# Shaping a minibinder against a nematode glutathione transferase

The target was a glutathione transferase from the nematode Acrobeloides nanus, possibly a single domain of the protein. Its binding site spanned several helices and the loops near both ends of the chain, mixing aromatic, aliphatic and charged side chains.

Target sequence: MILGLAGQDDFESAYLDSIADAQKDFYLEVEPYYCACGYGEGDKEKFHKDLFTPAAKRHLPIIEKMLKQSGYGFYAPGGLSWVDFFMAEQTHTFSGFDPETYKQYPEILKHKERVYNLPQLKDYIKSRKQTPT

The starting design, a helical minibinder of 89 residues: SFLERYFERLFDLKADKISPSLGPMILFVLKVFYLILKFLNEPVSEESKEIVEEVIEKLEKDPSDVEAIKKIVEEIKEAFKKLFKKIFR

Structure prediction before any mutation:
Amino acid sequence: MILGLAGQDDFESAYLDSIADAQKDFYLEVEPYYCACGYGEGDKEKFHKDLFTPAAKRHLPIIEKMLKQSGYGFYAPGGLSWVDFFMAEQTHTFSGFDPETYKQYPEILKHKERVYNLPQLKDYIKSRKQTPT
Amino acid sequence: SFLERYFERLFDLKADKISPSLGPMILFVLKVFYLILKFLNEPVSEESKEIVEEVIEKLEKDPSDVEAIKKIVEEIKEAFKKLFKKIFR
């Protein structure tokens, strides 16, 4: 179990890194919107229109494709890995900021729910404090 | 891994090099770390869990809280290293 979280081999480990890097790039493109939604900084409506909407249109289809390529609902072909927790947490935050955009990518939302409903996590997820970020 | 590299850089940061703009990414990475701890049911001291929860709460309110970042760096460095060795051997 622990060894499976890092990837099956060096190729899969690099693939996991590439997924996280893609989400980091998306975050960096939309950072002003993230901070407006999470911390009340700046002009949320302007940043949504000018930054988030166009970036989501570029990034989310690519992310969804990466998820679909695995064939069974986690990003890595070998199964659950650290990147699933990474991507689920980002999806939770971003879909909370813009649920209308994320409903267009149901496989990404289903993935977040799949991770959050893992038996080891579901009670913690239900009990943790709800925050914008 | 991206996650491992990020934590290694965090633990090497000096207090005077911590930018307020790092807070949101640090908060996110801490929340991912906490999910992994819960998934693995990793035995950590109750004190370490309390520190992580305290820092998360502080950074949710103020992502530029340098003292909260310093606290996590100083207090749970060894627990993070042990977990990462189990994940990323």

All structures and binding effects described here were predicted by computation, and none was measured. Each candidate carried changes to the binder and was compared with the current lead, initially the starting design.

## 1. Binder positions 35 and 39

Changing leucine 35 to arginine and phenylalanine 39 to isoleucine was a large predicted loss for binding. No reliable complex emerged. In the lead, Leu35 lay against target Phe85, Glu89 and Tyr124, while Phe39 sat among target residues including Leu5, Leu80 and Phe85. A charge and a smaller side chain probably suited this oily region poorly.

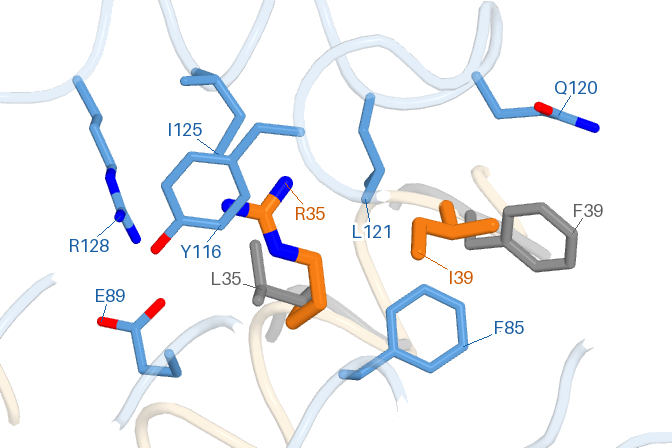
Leucine 35 to arginine and phenylalanine 39 to isoleucine, overlaid on the lead's pose near target Phe85 and Leu121, with old side chains gray, new ones orange and target residues blue. In every panel, a dashed line is a polar contact in that particular model; the text counts only contacts that most of the models share.

## 2. Binder positions 31 and 87

With lysine 31 changed to glutamine and isoleucine 87 to tyrosine, the binder was predicted to bind less strongly. Neutral Gln31 still hydrogen-bonded to target Thr133 but could not keep the lysine's salt bridge to target Glu89. Tyr87 settled against target Ile2 and the pose shifted, so either change could have been responsible.

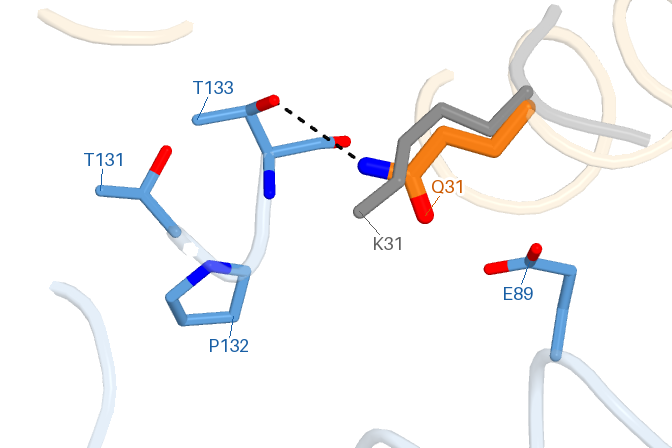
Lysine 31 to glutamine, beside target Glu89 and Thr133.

## 3. Binder positions 25 and 31

The candidate with methionine 25 to tyrosine and lysine 31 to glycine was a much weaker binder in the model, and could not be placed with confidence. Met25 had rested on target Tyr27. Glycine removed the side chain that reached target Glu89 and Thr133, and may also have loosened the binder's second helix.

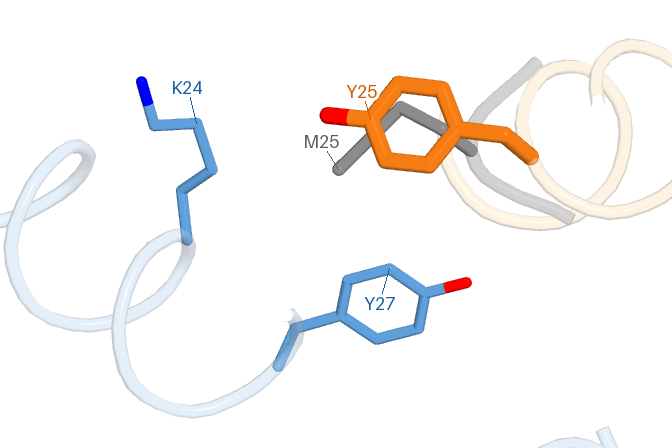
Methionine 25 to tyrosine, overlaid on the lead's pose near target Lys24 and Tyr27.

## 4. Binder positions 31 and 60

The candidate combining lysine 31 to valine with glutamate 60 to tyrosine fell far short of the lead in predicted binding. Its placement was uncertain. Lys31 and Glu60 had both hydrogen-bonded to the target's tail, at Thr133 and, for Glu60, Thr131 too. Replacing both plausibly released that end of the interface.

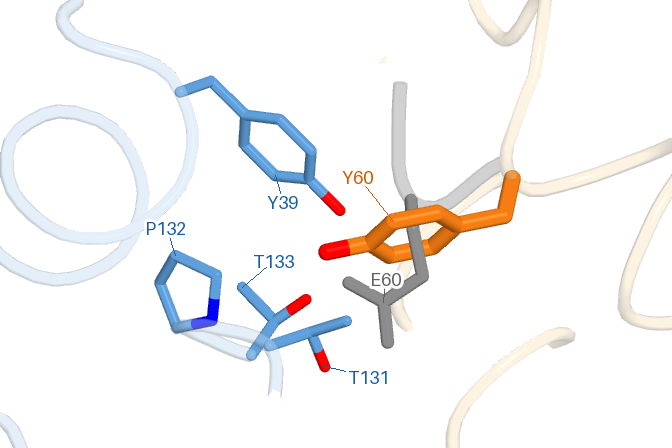
Glutamate 60 to tyrosine, overlaid on the lead's pose near target Thr131 and Thr133.

## 5. Binder positions 60 and 87

Glutamate 60 to arginine with isoleucine 87 to phenylalanine amounted to a predicted downgrade. Arg60 gave up the hydrogen bonds to target Thr131 and Thr133 and brought a positive charge near target Lys129, a likely source of repulsion. Phe87 only grazed target Ile2.

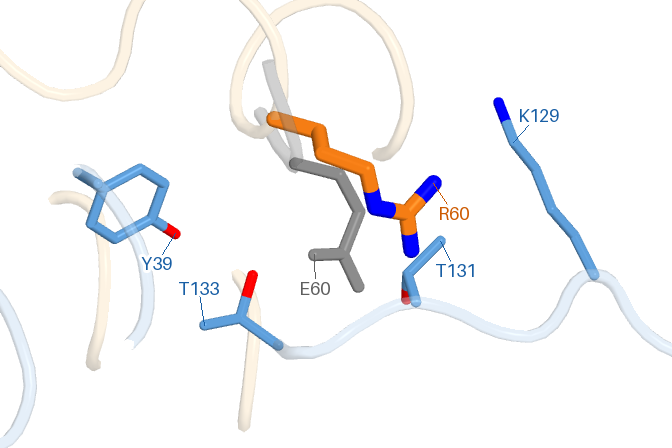
Glutamate 60 to arginine, near target Lys129, Thr131 and Thr133.

## 6. Binder positions 24 and 25

Following the changes of proline 24 to isoleucine and methionine 25 to glutamate, predicted binding was enhanced. Pro24 had touched only target Tyr34, whereas Ile24 nestled among target Tyr27, Tyr34 and Tyr39. Glu25 made no lasting contact, which suggested that the branched hydrocarbon against aromatic rings supplied the gain.

Elsewhere, binder Phe2 broadened its packing, while the salt bridges of binder Arg5 and Lys31 disappeared. This candidate became the current lead.

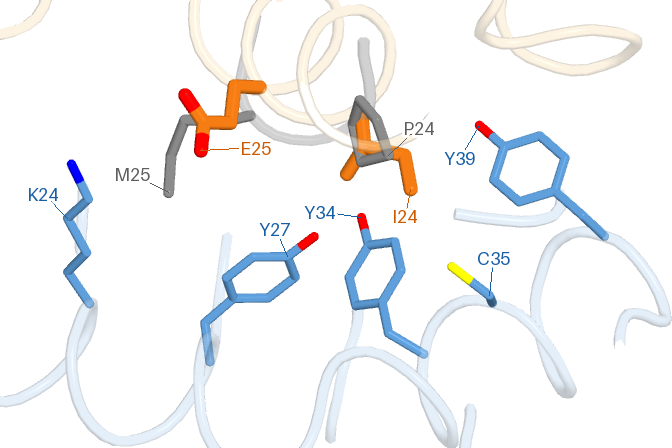
Proline 24 to isoleucine and methionine 25 to glutamate, by target Tyr27, Tyr34 and Tyr39.

## 7. Binder positions 38 and 61

Changing lysine 38 to histidine and lysine 61 to phenylalanine was binding-neutral in the prediction. His38 leaned on target Tyr124 as the lysine had, and residue 61 merely brushed target Tyr39 in either form. Neither lysine appeared essential, but the lead was kept.

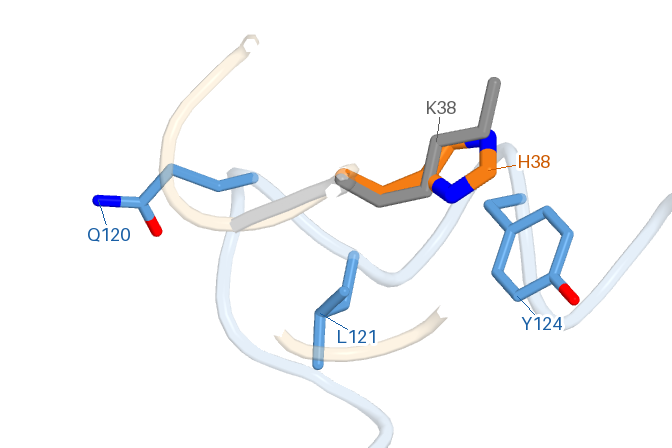
Lysine 38 to histidine, beside target Tyr124.

## 8. Binder positions 28 and 40

With phenylalanine 28 changed to histidine and leucine 40 to tyrosine, the binder was expected to bind more strongly. His28 kept the packing on target Phe86 and Gln90, lost that on Glu89, and hydrogen-bonded to the Phe86 backbone. Leu40 had touched target Ile2 and Leu5; Tyr40 lay against target Leu3 and Leu5 and hydrogen-bonded to the Leu3 backbone.

Binder Ile87 also gained backbone hydrogen bonds with target Leu5 and Ala6. Rings bearing a polar group may have helped by satisfying the target's backbone while still packing, although their shares could not be separated. Both changes were carried into the new lead.

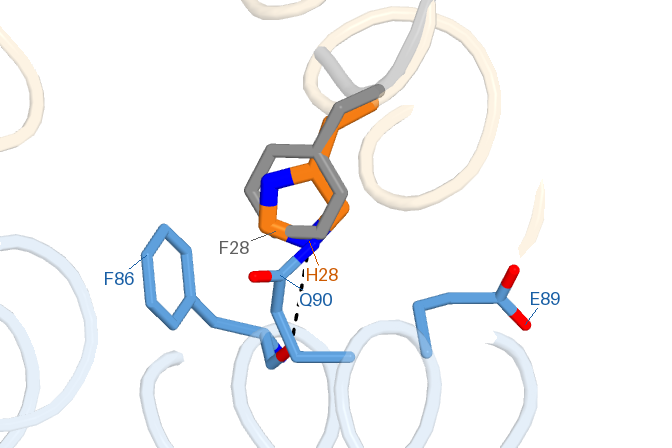
Phenylalanine 28 to histidine, against target Phe86, Glu89 and Gln90.

## 9. Binder positions 34 and 38

The candidate with tyrosine 34 to arginine and lysine 38 to arginine was modelled as about equally effective, and was not adopted. Binder Arg34 traded packing on target Tyr124 for a hydrogen bond to it and a salt bridge to target Glu89. It also approached target Arg128, whose like charge may have cancelled the benefit. Arg38 stayed on target Tyr124.

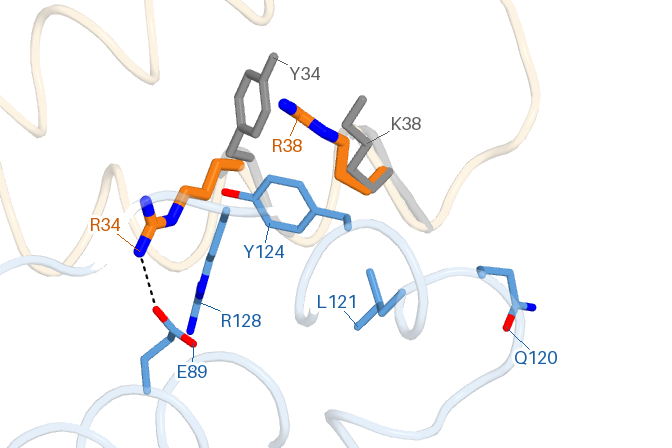
Tyrosine 34 and lysine 38 each to arginine, near target Glu89, Tyr124 and Arg128.

## 10. Binder positions 2 and 40

The candidate carrying phenylalanine 2 to glutamate and tyrosine 40 to isoleucine underperformed the lead in computed binding. Phe2 had covered a target patch including Ala20, Trp82 and Phe86; Glu2 held only target Asp17 and sat near the like charge of target Asp21. Ile40 touched target Ile2 but had no hydroxyl for the target Leu3 backbone, and binder Ile87 lost its backbone bonds as well.

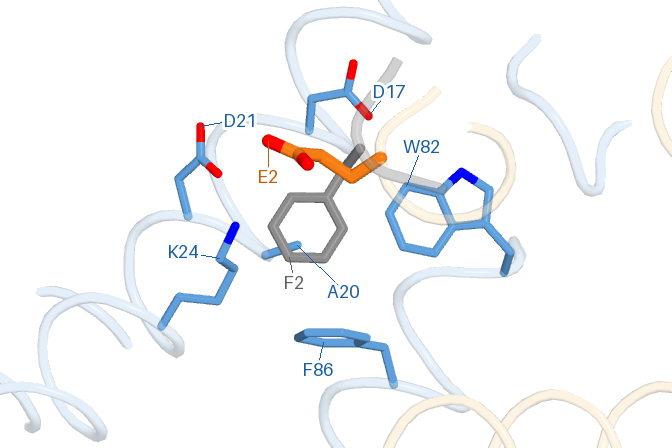
Phenylalanine 2 to glutamate, near target Asp17, Asp21 and Trp82.

## 11. Binder positions 63 and 87

Proline 63 to tryptophan with isoleucine 87 to tyrosine counted as a downgrade to predicted binding. Pro63 had rested on target Tyr39, and Ile87 on target Leu5 and Trp82. Neither replacement kept a stable contact, and the backbone bonds of residue 87 vanished. The large rings perhaps did not fit where the compact residues had.

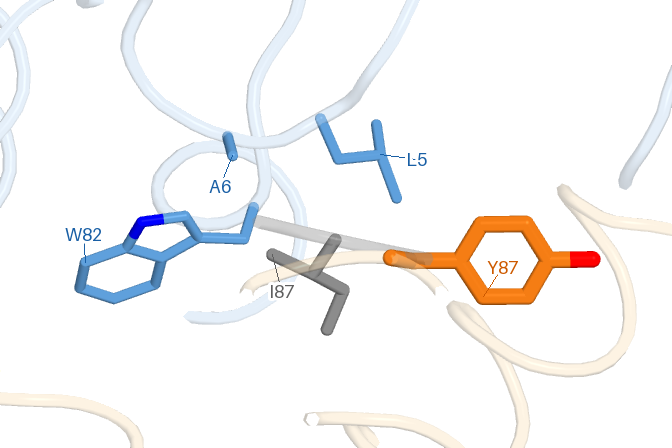
Isoleucine 87 to tyrosine, near target Leu5, Ala6 and Trp82.

## 12. Binder positions 35 and 39

After leucine 35 was changed to tryptophan and phenylalanine 39 to histidine, predicted binding was sharply reduced. The binder took a different pose, in which Trp35 reached only target Tyr124 and His39 had no consistent partner. Both had left target Phe85, suggesting that the hydrophobic centre tolerated the added bulk, the polarity or their combination badly.

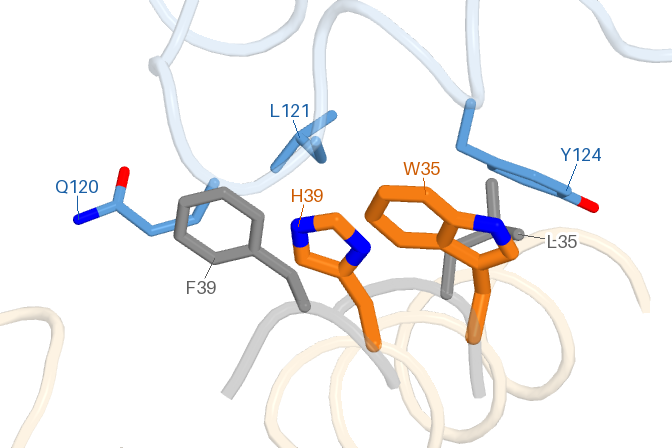
Leucine 35 to tryptophan and phenylalanine 39 to histidine, with the old binder overlaid on the new pose near target Gln120, Leu121 and Tyr124.

## 13. Binder positions 39 and 60

Changing phenylalanine 39 to tyrosine and glutamate 60 to aspartate was a modelled loss for binding. Tyr39 of the binder kept the ring's contacts and added target Leu118, but brought a hydroxyl into largely nonpolar surroundings. The shorter Asp60 still hydrogen-bonded to target Thr133 but lost the bonds to target Thr131 and the Thr133 backbone. Even conservative changes apparently carried a cost here.

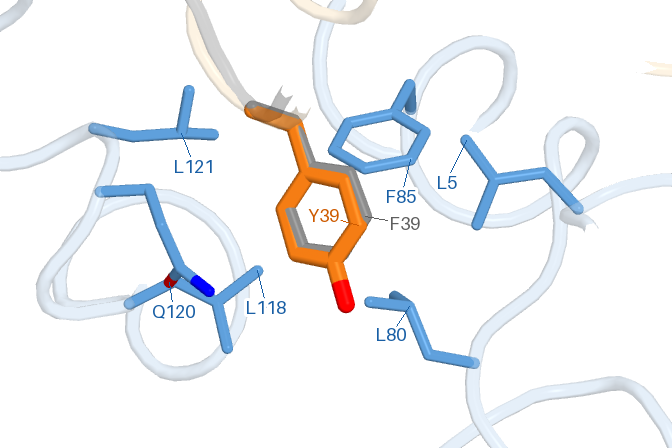
Phenylalanine 39 to tyrosine, among target Leu5, Leu80, Phe85 and Leu118.

## 14. Binder positions 39 and 57

With phenylalanine 39 changed to glutamine and glutamate 57 to asparagine, the binder was predicted to bind far less strongly. No dependable arrangement was found. Glutamine put a polar amide where a ring had met target Leu5, Leu80 and Phe85, and asparagine removed the charge that had paired with target Lys129. Earlier results made the loss of Phe39 the likelier cause.

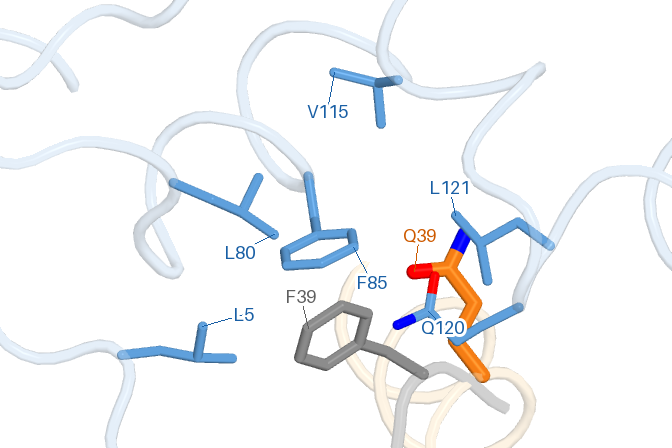
Phenylalanine 39 to glutamine, overlaid on the lead's pose near target Leu5, Leu80 and Phe85.

## 15. Binder positions 38 and 63

The candidate with lysine 38 to leucine and proline 63 to threonine was a weaker binder in the prediction. Local contacts did not explain this: Leu38 added target Leu121 to Tyr124, and Thr63 stayed on target Tyr39. Binder Leu59 did lose its backbone hydrogen bond to that same tyrosine, possibly because the nearby loop relaxed without its proline.

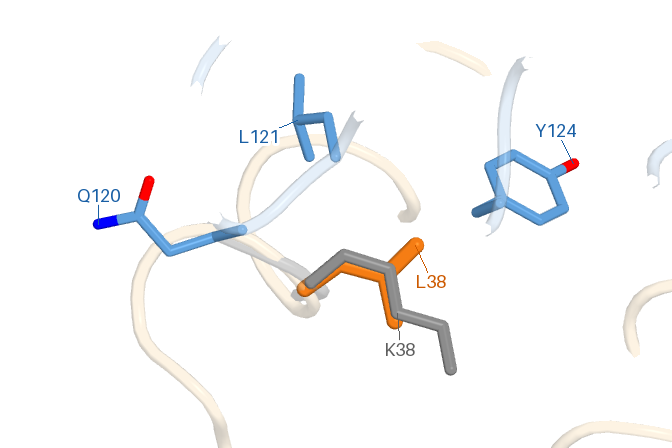
Lysine 38 to leucine, beside target Leu121 and Tyr124.

## 16. Binder positions 2 and 87

The candidate pairing phenylalanine 2 to leucine with isoleucine 87 to leucine roughly matched the lead in computed binding. Leu2 retained only target Asp17, and Leu87 touched target Leu5 without the former backbone bonds. Those lost contacts were apparently dispensable, which pointed to charge or the removal of Tyr40 as the problem in candidate 10. The lead stayed unchanged.

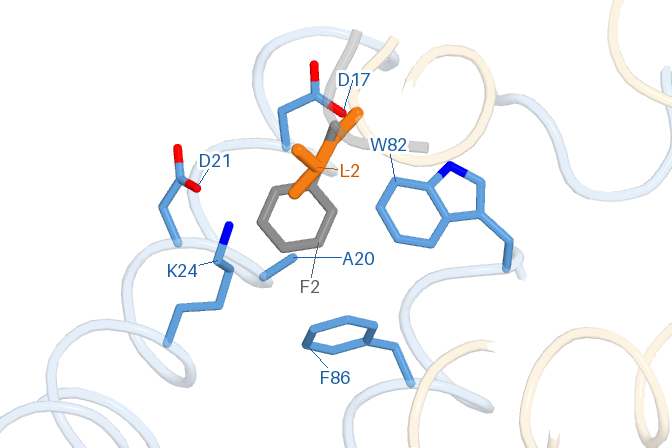
Phenylalanine 2 to leucine, near target Asp17, Trp82 and Phe86.

## 17. Binder positions 28 and 79

Histidine 28 to glutamine with alanine 79 to isoleucine was a neutral pair for predicted binding, and was not kept. Gln28 lost the bond to the target Phe86 backbone and only skimmed target Tyr27, Tyr34 and Gln90. Residue 79 stayed clear of the target. This hinted that Tyr40 had mattered more than His28 in candidate 8.

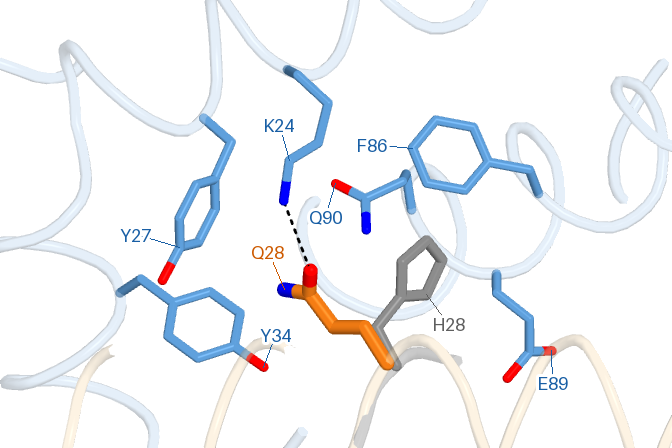
Histidine 28 to glutamine, near target Tyr27, Tyr34, Phe86 and Gln90.

## 18. Binder positions 59 and 87

Following leucine 59 to phenylalanine and isoleucine 87 to leucine, modelled binding was greatly reduced. Phe59 lost the backbone hydrogen bond to target Tyr39, Leu87 fell out of contact, and binder Tyr40 lost its bond to target Leu3. Since Leu87 had been tolerated in candidate 16, the bulkier Phe59 was the probable cause.

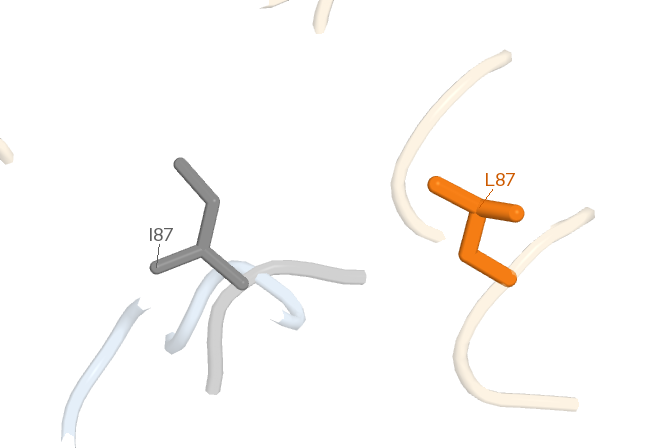
Isoleucine 87 to leucine, with the old binder overlaid on the new pose and no target residue near enough to draw.

## 19. Binder positions 31 and 32

Changing lysine 31 to isoleucine and valine 32 to leucine was a large loss for predicted binding. The complex could not be modelled reliably. Isoleucine could not replace the lysine's hydrogen bonds to target Thr131 and Thr133, and leucine may have crowded the space Val32 had occupied against target Phe85, Phe86 and Glu89.

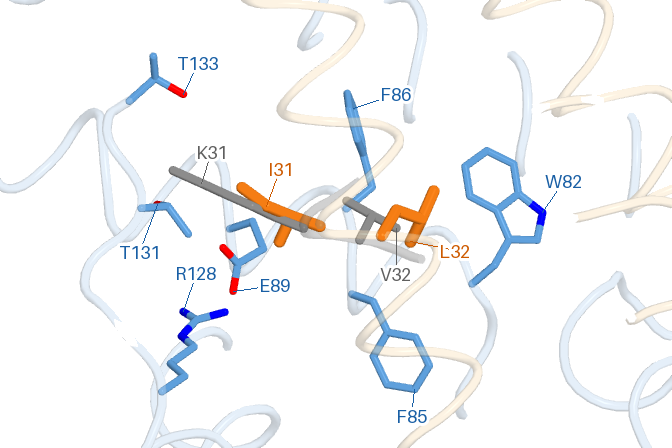
Valine 32 to leucine and lysine 31 to isoleucine, near target Phe85, Phe86, Glu89 and Thr133.

## The resulting design

Candidate 8 was the best overall, with a confidently modelled interface and better predicted binding than the start. It carried proline 24 to isoleucine, methionine 25 to glutamate, phenylalanine 28 to histidine and leucine 40 to tyrosine.

Final sequence: SFLERYFERLFDLKADKISPSLGIEILHVLKVFYLILKFYNEPVSEESKEIVEEVIEKLEKDPSDVEAIKKIVEEIKEAFKKLFKKIFR

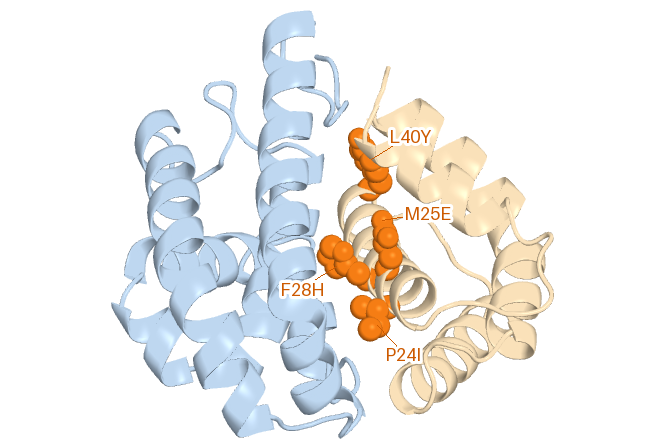
The final complex, with the target pale blue, the binder pale orange and the side chains that differ from the start as orange spheres.

## What the target wanted from a binder

Because changes came in pairs, these preferences remained inferences. The predictions favored a hydrophobic centre of binder Val32, Leu35 and Phe39 around target Phe85, with binder Ile24 among the target's tyrosines and binder Tyr40 bonded to its N-terminal backbone. Along the target's tail they favored long polar side chains, binder Lys31 and Glu60, reaching Thr131 and Thr133. Binder Leu59 and Pro63 seemed best retained beside target Tyr39.

Binder positions 28, 34, 38 and 61 allowed some variation, as did 2 and 87 when given leucine. The predictions disfavored polar or resized residues in the centre, shorter side chains at 31 and 60, aromatic rings at 59, 63 and 87, and like charges facing target Asp21 or Lys129.